Interviewer: The target is a bacterial YkgJ family cysteine cluster protein: MIEQYDHKTLRCPRLGGEVNFKYCRFENNMLPCRWIVGCWKTYFDINTFLEEHYTKAELDRVFELPKPKIPSLVGLIEKAKKEAKKKNG

The starting antibody Fv, numbered sequentially along each chain, is: VH: EVQLVQSGAEVKKPGASVKVSCKASGYTSYTDVTHWVRQAPGQGLEWIGGIVAFFDMTFYRRKFQGRVTMTADTSTSTVYMELSSLRSEDTAVYYCARESEINGELKDYWGQGTLVTVSS VL: DVQVTQSPSSLSASVGDRVTITCRSSQSIEIFDDIKFLSWYLHKPGKAPQLLIYEATVRSSGVPDRFSGSGSGTDFTLTISSLQPEDFATYYCQQTSSDSRTFGQGTKVEIK

This is the structural model for those sequences.
Amino acid sequence: MIEQYDHKTLRCPRLGGEVNFKYCRFENNMLPCRWIVGCWKTYFDINTFLEEHYTKAELDRVFELPKPKIPSLVGLIEKAKKEAKKKNG
Amino acid sequence: EVQLVQSGAEVKKPGASVKVSCKASGYTSYTDVTHWVRQAPGQGLEWIGGIVAFFDMTFYRRKFQGRVTMTADTSTSTVYMELSSLRSEDTAVYYCARESEINGELKDYWGQGTLVTVSS
Amino acid sequence: DVQVTQSPSSLSASVGDRVTITCRSSQSIEIFDDIKFLSWYLHKPGKAPQLLIYEATVRSSGVPDRFSGSGSGTDFTLTISSLQPEDFATYYCQQTSSDSRTFGQGTKVEIK
């Protein structure tokens, strides 16, 4: 039932025009727009919709939630590569 | 990378219509918005409207409502802007601009521009 | 419509100068959570426009860090910290938090 709200419309403040909910849930590279909760919270229970249809990892990525104080090992490796490049360049 | 190629220059008489094409090559996303922006001689930039082809969504600036139609052929990755009832003040360079947002990062790509001249 | 007015309309500057361009809207363009859909574009004769700044402060990919955006409410600023020869162009702000997308009238930056 992920399509249940797809035909609902509102004015998108980012685009300056009317959009449908289908666009909003795909906008961020097939994931929800970063602003989807603020835009839709007065229209239906958007939080329950998101919890039912997306994983916690997907929602964390979309909403840029604060990362743990200890970053992932992959993130530490990428940061170290970037800082070494700055020193050499 | 995305490249946008627009159709060639047009010369039209007042009252006619013009249809400008904008073909994308390279990676394209279903959620990309294609905007149309024009610049008349000696004037600034003016937004006309936009289209999200795969979502059947169009947006027109109120000034152009009723004279502009934007359409798409998704099989050829081409967007069209048609402006009707042309007047001399519609003489301008018309740009298409494709807007993509991936992981919160906004990128845009612009076509080369299409000169439309409306003269008696 | 929300009107967006740039200042100055034109300016002359030398390479190395700090340049400040302002954009004022007739109504606040902030929406929920202090989001500001305000962009800055660079446009050179014979070239397509180029996005510099979006969301008032975020540099687009590949834009040099001498370009910065700031502001809130109705007043926004583009700053070029040290003008380079390639920066002589016309600059436009654009807002989208009203009923359409509106460009300012432009600010032409010329070499002194």

Designer: Every structure and binding effect here is computed, not measured.

Interviewer: The first candidate changes heavy Glu99 to Met, heavy Gly104 to Asn, light Phe32 to Glu and light Asp99 to Asn. On the target, the glutamate pairs with Arg14, the glycine grazes Asn28 and Arg34, the phenylalanine covers Trp35, Gly38 and Cys39, and the aspartate's backbone bonds to Arg11. What happens to engagement?

Designer: Probably far weaker engagement. No reliable pose emerges, so I can only suspect the loss of a salt bridge and an aromatic contact.

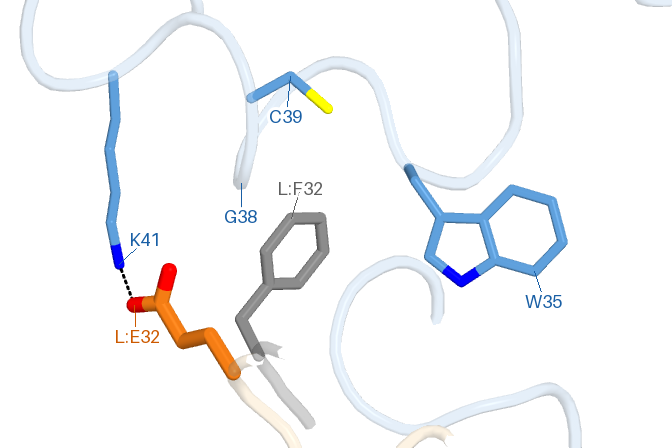
Light Phe32 to Glu, with the old side chain gray, the new one orange, and target Trp35, Gly38, Cys39 and Lys41 blue. Dashes in these pictures mark polar contacts in a single prediction; the text counts only contacts that most of the models share.

Interviewer: Do light Phe37 to Tyr and light Ser98 to Thr strengthen or weaken the complex? The ring rests on target Pro13, Arg14 and Trp35, and the serine skims target Arg11 and Gly16.

Designer: They weaken it, by prediction. The tyrosine now hydrogen-bonds to target Trp35, and the threonine's backbone to target Arg11. Burying a hydroxyl may cost more than its bond repays, but neither substitution is isolated.

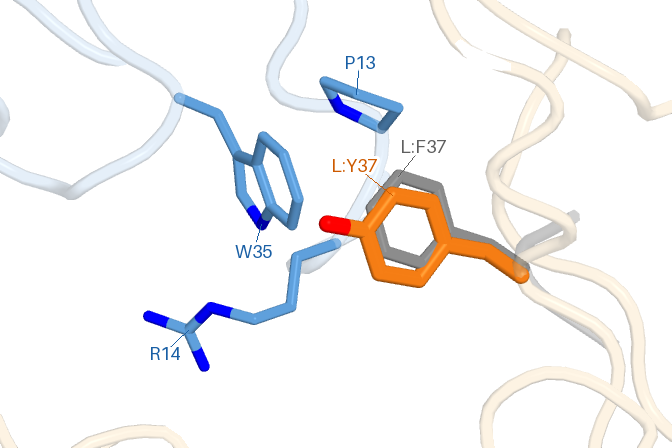
Light Phe37 to Tyr beside target Pro13, Arg14 and Trp35, with the old binder overlaid on the new pose.

Interviewer: Categorise heavy Val52 to Ile with light Ile31 to Asp, Phe32 to Glu and Arg101 to Phe. The originals touch, respectively, target Tyr23, Pro13, the Trp35 patch, and Leu15 plus the Arg14 backbone.

Designer: Sharply affinity-reducing in the prediction, with no trustworthy pose. Putting carboxylates against nonpolar surface is a plausible cause, as is removing the arginine's hydrogen bond.

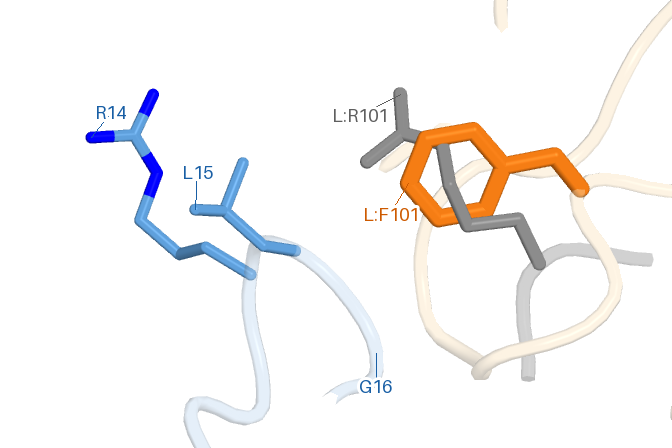
Light Arg101 to Phe near target Arg14, Leu15 and Gly16.

Interviewer: Predict the consequence of heavy Glu99 to Asp with light Ile35 to Pro, Ser98 to Asp and Arg101 to His. The glutamate and arginine hold target Arg14, the isoleucine meets target Trp35, and the serine makes little contact.

Designer: Probably much weaker engagement. The proline still meets target Trp35 and the histidine bonds to the target's Leu15 backbone, but heavy positions 99 and 101 both lose their salt bridges to target Arg14. Heavy Asp99 may be too short to reach.

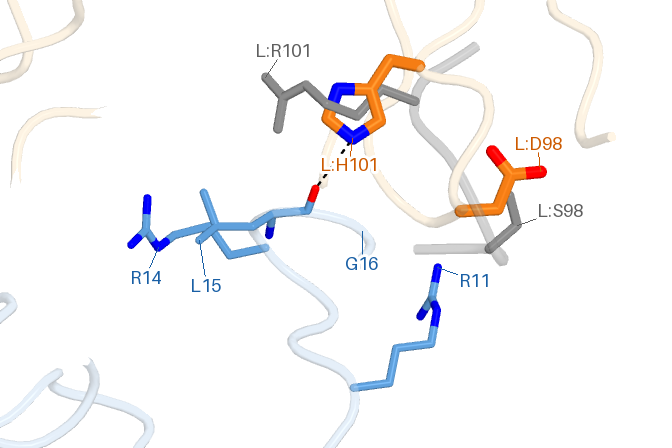
Light Arg101 to His and Ser98 to Asp near target Arg11, Arg14, Leu15 and Gly16.

Interviewer: Next come heavy Glu101 to Tyr and, at that loosely engaged serine, light Ser98 to Glu. Heavy Glu101 bridges to target Arg14 and Arg34 but lies against target Glu27. Is the complex stronger or weaker?

Designer: Stronger, as modelled, and this replaces the start as the reference. The tyrosine lies against target Arg14, Glu27 and Trp35, with a backbone bond to Asn29. Light Glu98 engages target Arg11, Pro13 and Gly17. Relief of charge repulsion and broader packing may outweigh the lost salt bridges, though either substitution could be responsible.

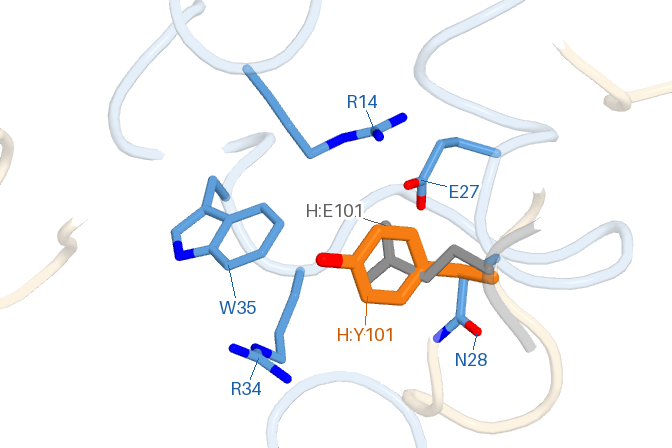
Heavy Glu101 to Tyr among target Arg14, Glu27, Asn28, Arg34 and Trp35.

Interviewer: Categorise heavy Thr31 to Phe, Phe55 to Val, Tyr101 to Arg and Asn103 to Thr. Besides that new tyrosine, this replaces a threonine on target Phe26 and Glu27, a ring on target Lys22, Tyr23 and Phe26, and an asparagine whose backbone bonds to target Asn28.

Designer: Predicted to be affinity-reducing. The arginine pairs with target Glu27 but sits near the like-charged Arg14, and the valine reaches only target Lys22. Repulsion and lost packing could both contribute, even with heavy Phe31 now on target Tyr23 and Phe26.

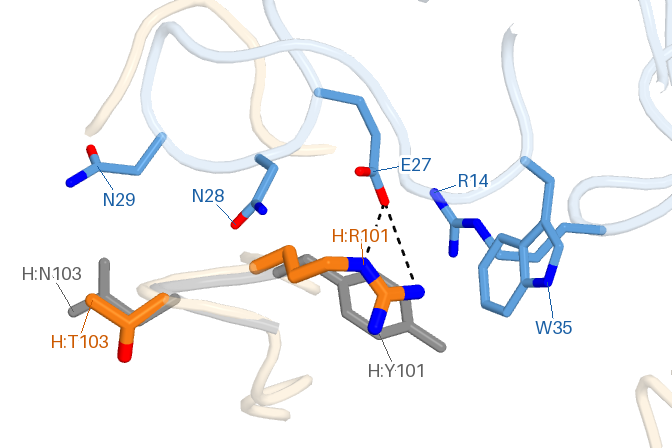
Heavy Tyr101 to Arg and Asn103 to Thr with target Arg14, Glu27, Asn28, Asn29 and Trp35.

Interviewer: What does heavy Gly104 to Asn do alone? In the reference, the glycine's backbone bonds to target Asn28.

Designer: It probably strengthens engagement, and it joins the reference. The asparagine keeps that bond, adds hydrogen bonds to target Asn28, Arg34 and the backbones of Arg61 and Val62, and touches target Glu64. Its amide apparently reaches polar groups that glycine cannot. In the first candidate, the accompanying substitutions may have masked this benefit.

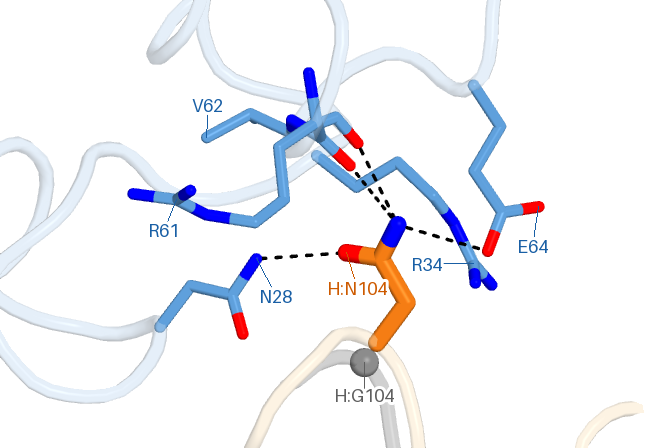
Heavy Gly104 to Asn with target Asn28, Arg34, Arg61, Val62 and Glu64.

Interviewer: Take heavy Val52 to Ile, Met57 to Ile and Asn103 to Asp, with light Asp99 to Asn. On the target, the valine touches Tyr23, the methionine Val19 and Tyr23, and the asparagine Asn28, while the aspartate now pairs with Arg11. Does the set strengthen or weaken the complex?

Designer: It is predicted to strengthen it, and all four carry forward. Heavy Ile52 stays on target Tyr23, heavy Ile57 keeps only target Val19, and heavy Asp103 retains the backbone bond. Light Asn99 hydrogen-bonds to target Arg11 and rests against it. The isoleucines may fit more snugly, but the contacts don't clearly explain the gain.

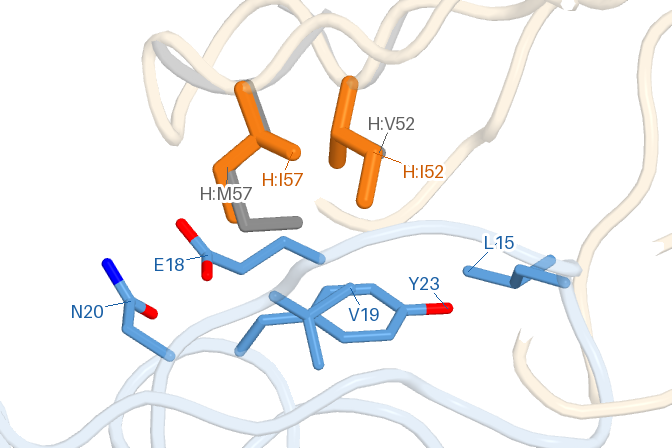
Heavy Met57 to Ile and Val52 to Ile near target Leu15, Val19 and Tyr23.

Interviewer: Categorise light Ser97 to Asp with light Glu98 to Asp. The serine brushes target Cys12, Pro13 and Gly16, and the glutamate contacts target Arg11 and Pro13.

Designer: Affinity-neutral, as computed, so the reference stands. Light Asp97 remains peripheral, and light Asp98 loses target Pro13 but keeps its backbone bond to Arg11, which may suffice.

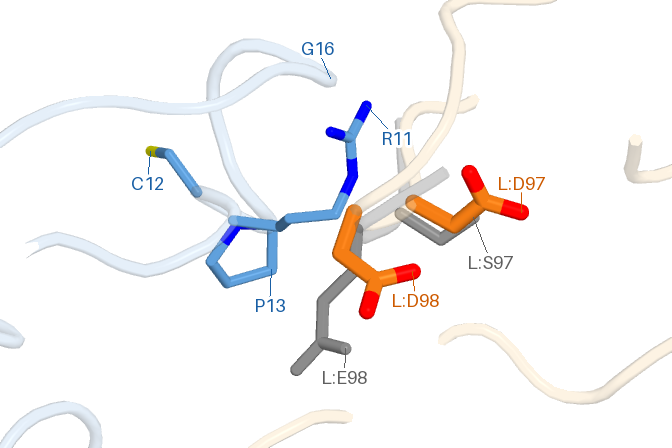
Light Glu98 to Asp and Ser97 to Asp beside target Arg11, Cys12, Pro13 and Gly16.

Interviewer: Predict the effect of heavy Ser29 to Tyr, where the serine hardly reaches target Asn29.

Designer: Probably no change in engagement, and it isn't kept. The ring settles against target Asn29, but perhaps at a spot too exposed to matter.

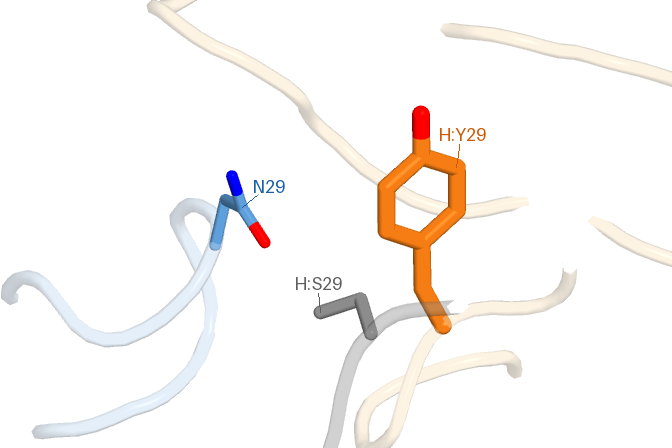
Heavy Ser29 to Tyr beside target Asn29.

Interviewer: Does heavy Thr31 to Ser, with light Ile35 to Thr, Ser97 to Asp and Asn99 to Asp, strengthen or weaken the complex? In order, the originals meet target Phe26 and Glu27, Trp35, the fringe of the Pro13 region, and Arg11.

Designer: Neither, by prediction, so the reference holds. Heavy Ser31 bonds to the target's Phe26 and Glu27 backbones and light Thr35 to target Trp35, while light Asp99 nearly lets go of target Arg11. Gains and losses may cancel.

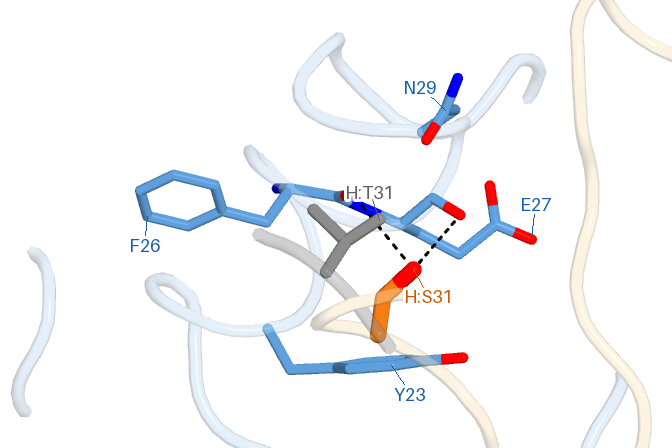
Heavy Thr31 to Ser with target Tyr23, Phe26, Glu27 and Asn29.

Interviewer: Categorise light Phe37 to Trp, at the ring covering target Pro13, Arg14 and Trp35.

Designer: Expected to be affinity-neutral, and not adopted. Tryptophan covers the same residues, while light Ile31 slips off target Pro13. The extra bulk seems to add nothing.

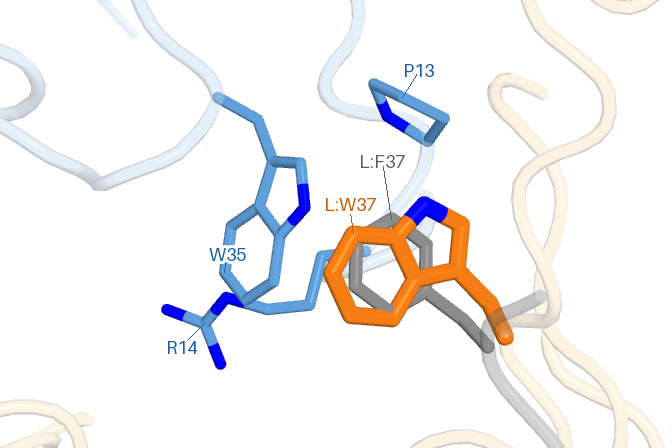
Light Phe37 to Trp against target Pro13, Arg14 and Trp35.

Interviewer: What follows from light Thr96 to Val? The threonine lies against target Arg14 and Leu15.

Designer: Probably unchanged engagement, so threonine stays. Valine keeps target Arg14, and light Arg101 picks up target Leu15. The hydroxyl appears dispensable.

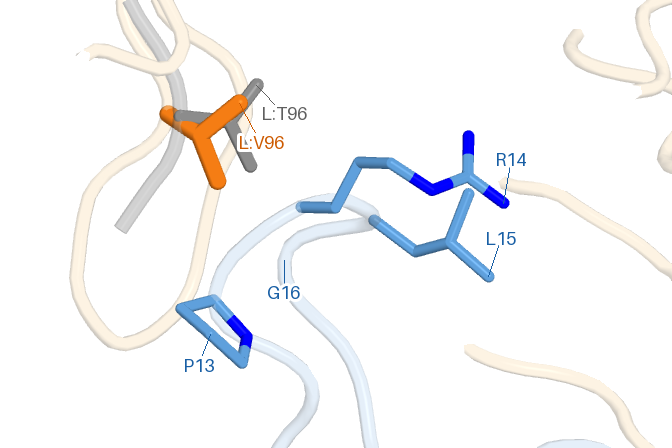
Light Thr96 to Val near target Pro13, Arg14, Leu15 and Gly16, with the old binder overlaid on the new pose.

Interviewer: From those same contacts, does light Thr96 to Ser strengthen or weaken the complex?

Designer: It does neither in the prediction, and the reference is unchanged. Serine hydrogen-bonds to the backbones of target Pro13, Arg14 and Gly16, but those bonds may only offset lost packing and displaced water.

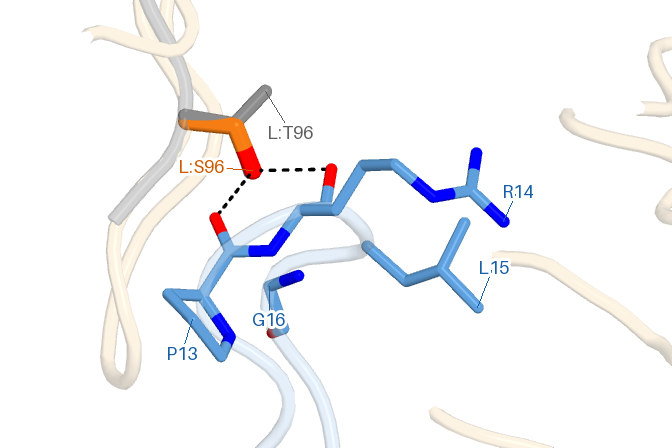
Light Thr96 to Ser near target Pro13, Arg14, Leu15 and Gly16.

Interviewer: Categorise heavy Ile57 to Met and Tyr101 to Asn, with light Ser97 to Leu and Ser100 to His. The isoleucine touches target Val19, the tyrosine spans target Arg14, Glu27 and Trp35, and both serines skirt target Gly16.

Designer: Predicted to be strongly affinity-reducing. Heavy Asn101 bonds to target Glu27 but gives up Arg14 and Trp35. The methionine regains target Tyr23, and the new light residues contact little. Losing the aromatic ring is my main suspect, though it isn't isolated.

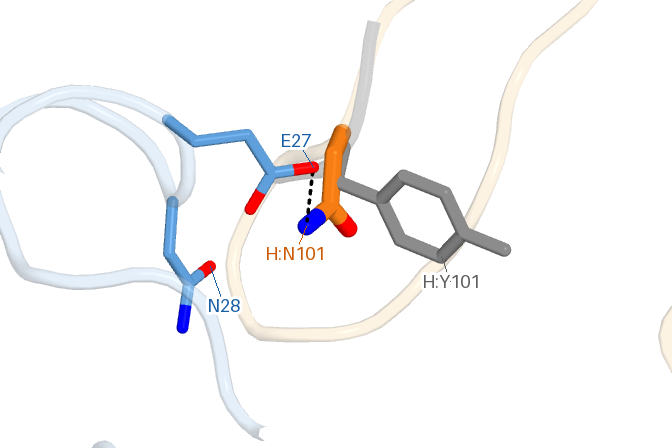
Heavy Tyr101 to Asn near target Glu27 and Asn28, with the old binder overlaid on the new pose.

Interviewer: Which design is best overall?

Designer: The one carrying heavy Ile52, Ile57, Tyr101, Asp103 and Asn104 with light Glu98 and Asn99, predicted to bind far better than the start: VH: EVQLVQSGAEVKKPGASVKVSCKASGYTSYTDVTHWVRQAPGQGLEWIGGIIAFFDITFYRRKFQGRVTMTADTSTSTVYMELSSLRSEDTAVYYCARESYIDNELKDYWGQGTLVTVSS VL: DVQVTQSPSSLSASVGDRVTITCRSSQSIEIFDDIKFLSWYLHKPGKAPQLLIYEATVRSSGVPDRFSGSGSGTDFTLTISSLQPEDFATYYCQQTSENSRTFGQGTKVEIK

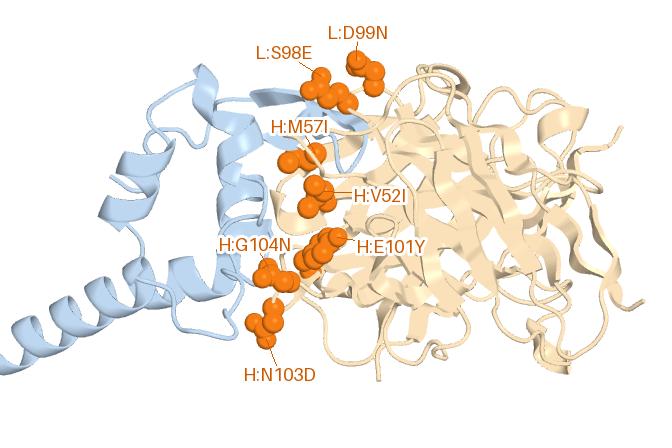
The whole final complex, with the target pale blue, the binder pale orange, and side chains that differ from the start as orange spheres.

Interviewer: What does this target want from a binder?

Designer: The predictions favor surrounding target Arg14 with a salt bridge from heavy Glu99, a hydrogen bond to its backbone from light Arg101, and aromatic rings at heavy 101 and light 37 that also reach target Trp35. The clearest single gain is asparagine at heavy 104, bonding to target Asn28 and the Arg61 and Val62 backbones.

They also favor hydrophobic side chains at heavy 52, 55 and 57 over target Val19, Tyr23 and Phe26, phenylalanine at light 32, and polar residues at light 98 and 99 beside target Arg11. Heavy 29 and light 96 tolerate the changes tried.

The warnings come from combined substitutions, so they are less certain. The predictions disfavor either charge at heavy 101, which lies between target Arg14 and Glu27, as well as a small amide there. They also disfavor acids at light 31 and 32, tyrosine at light 37, a smaller residue at heavy 55, and replacing heavy Glu99 or light Arg101.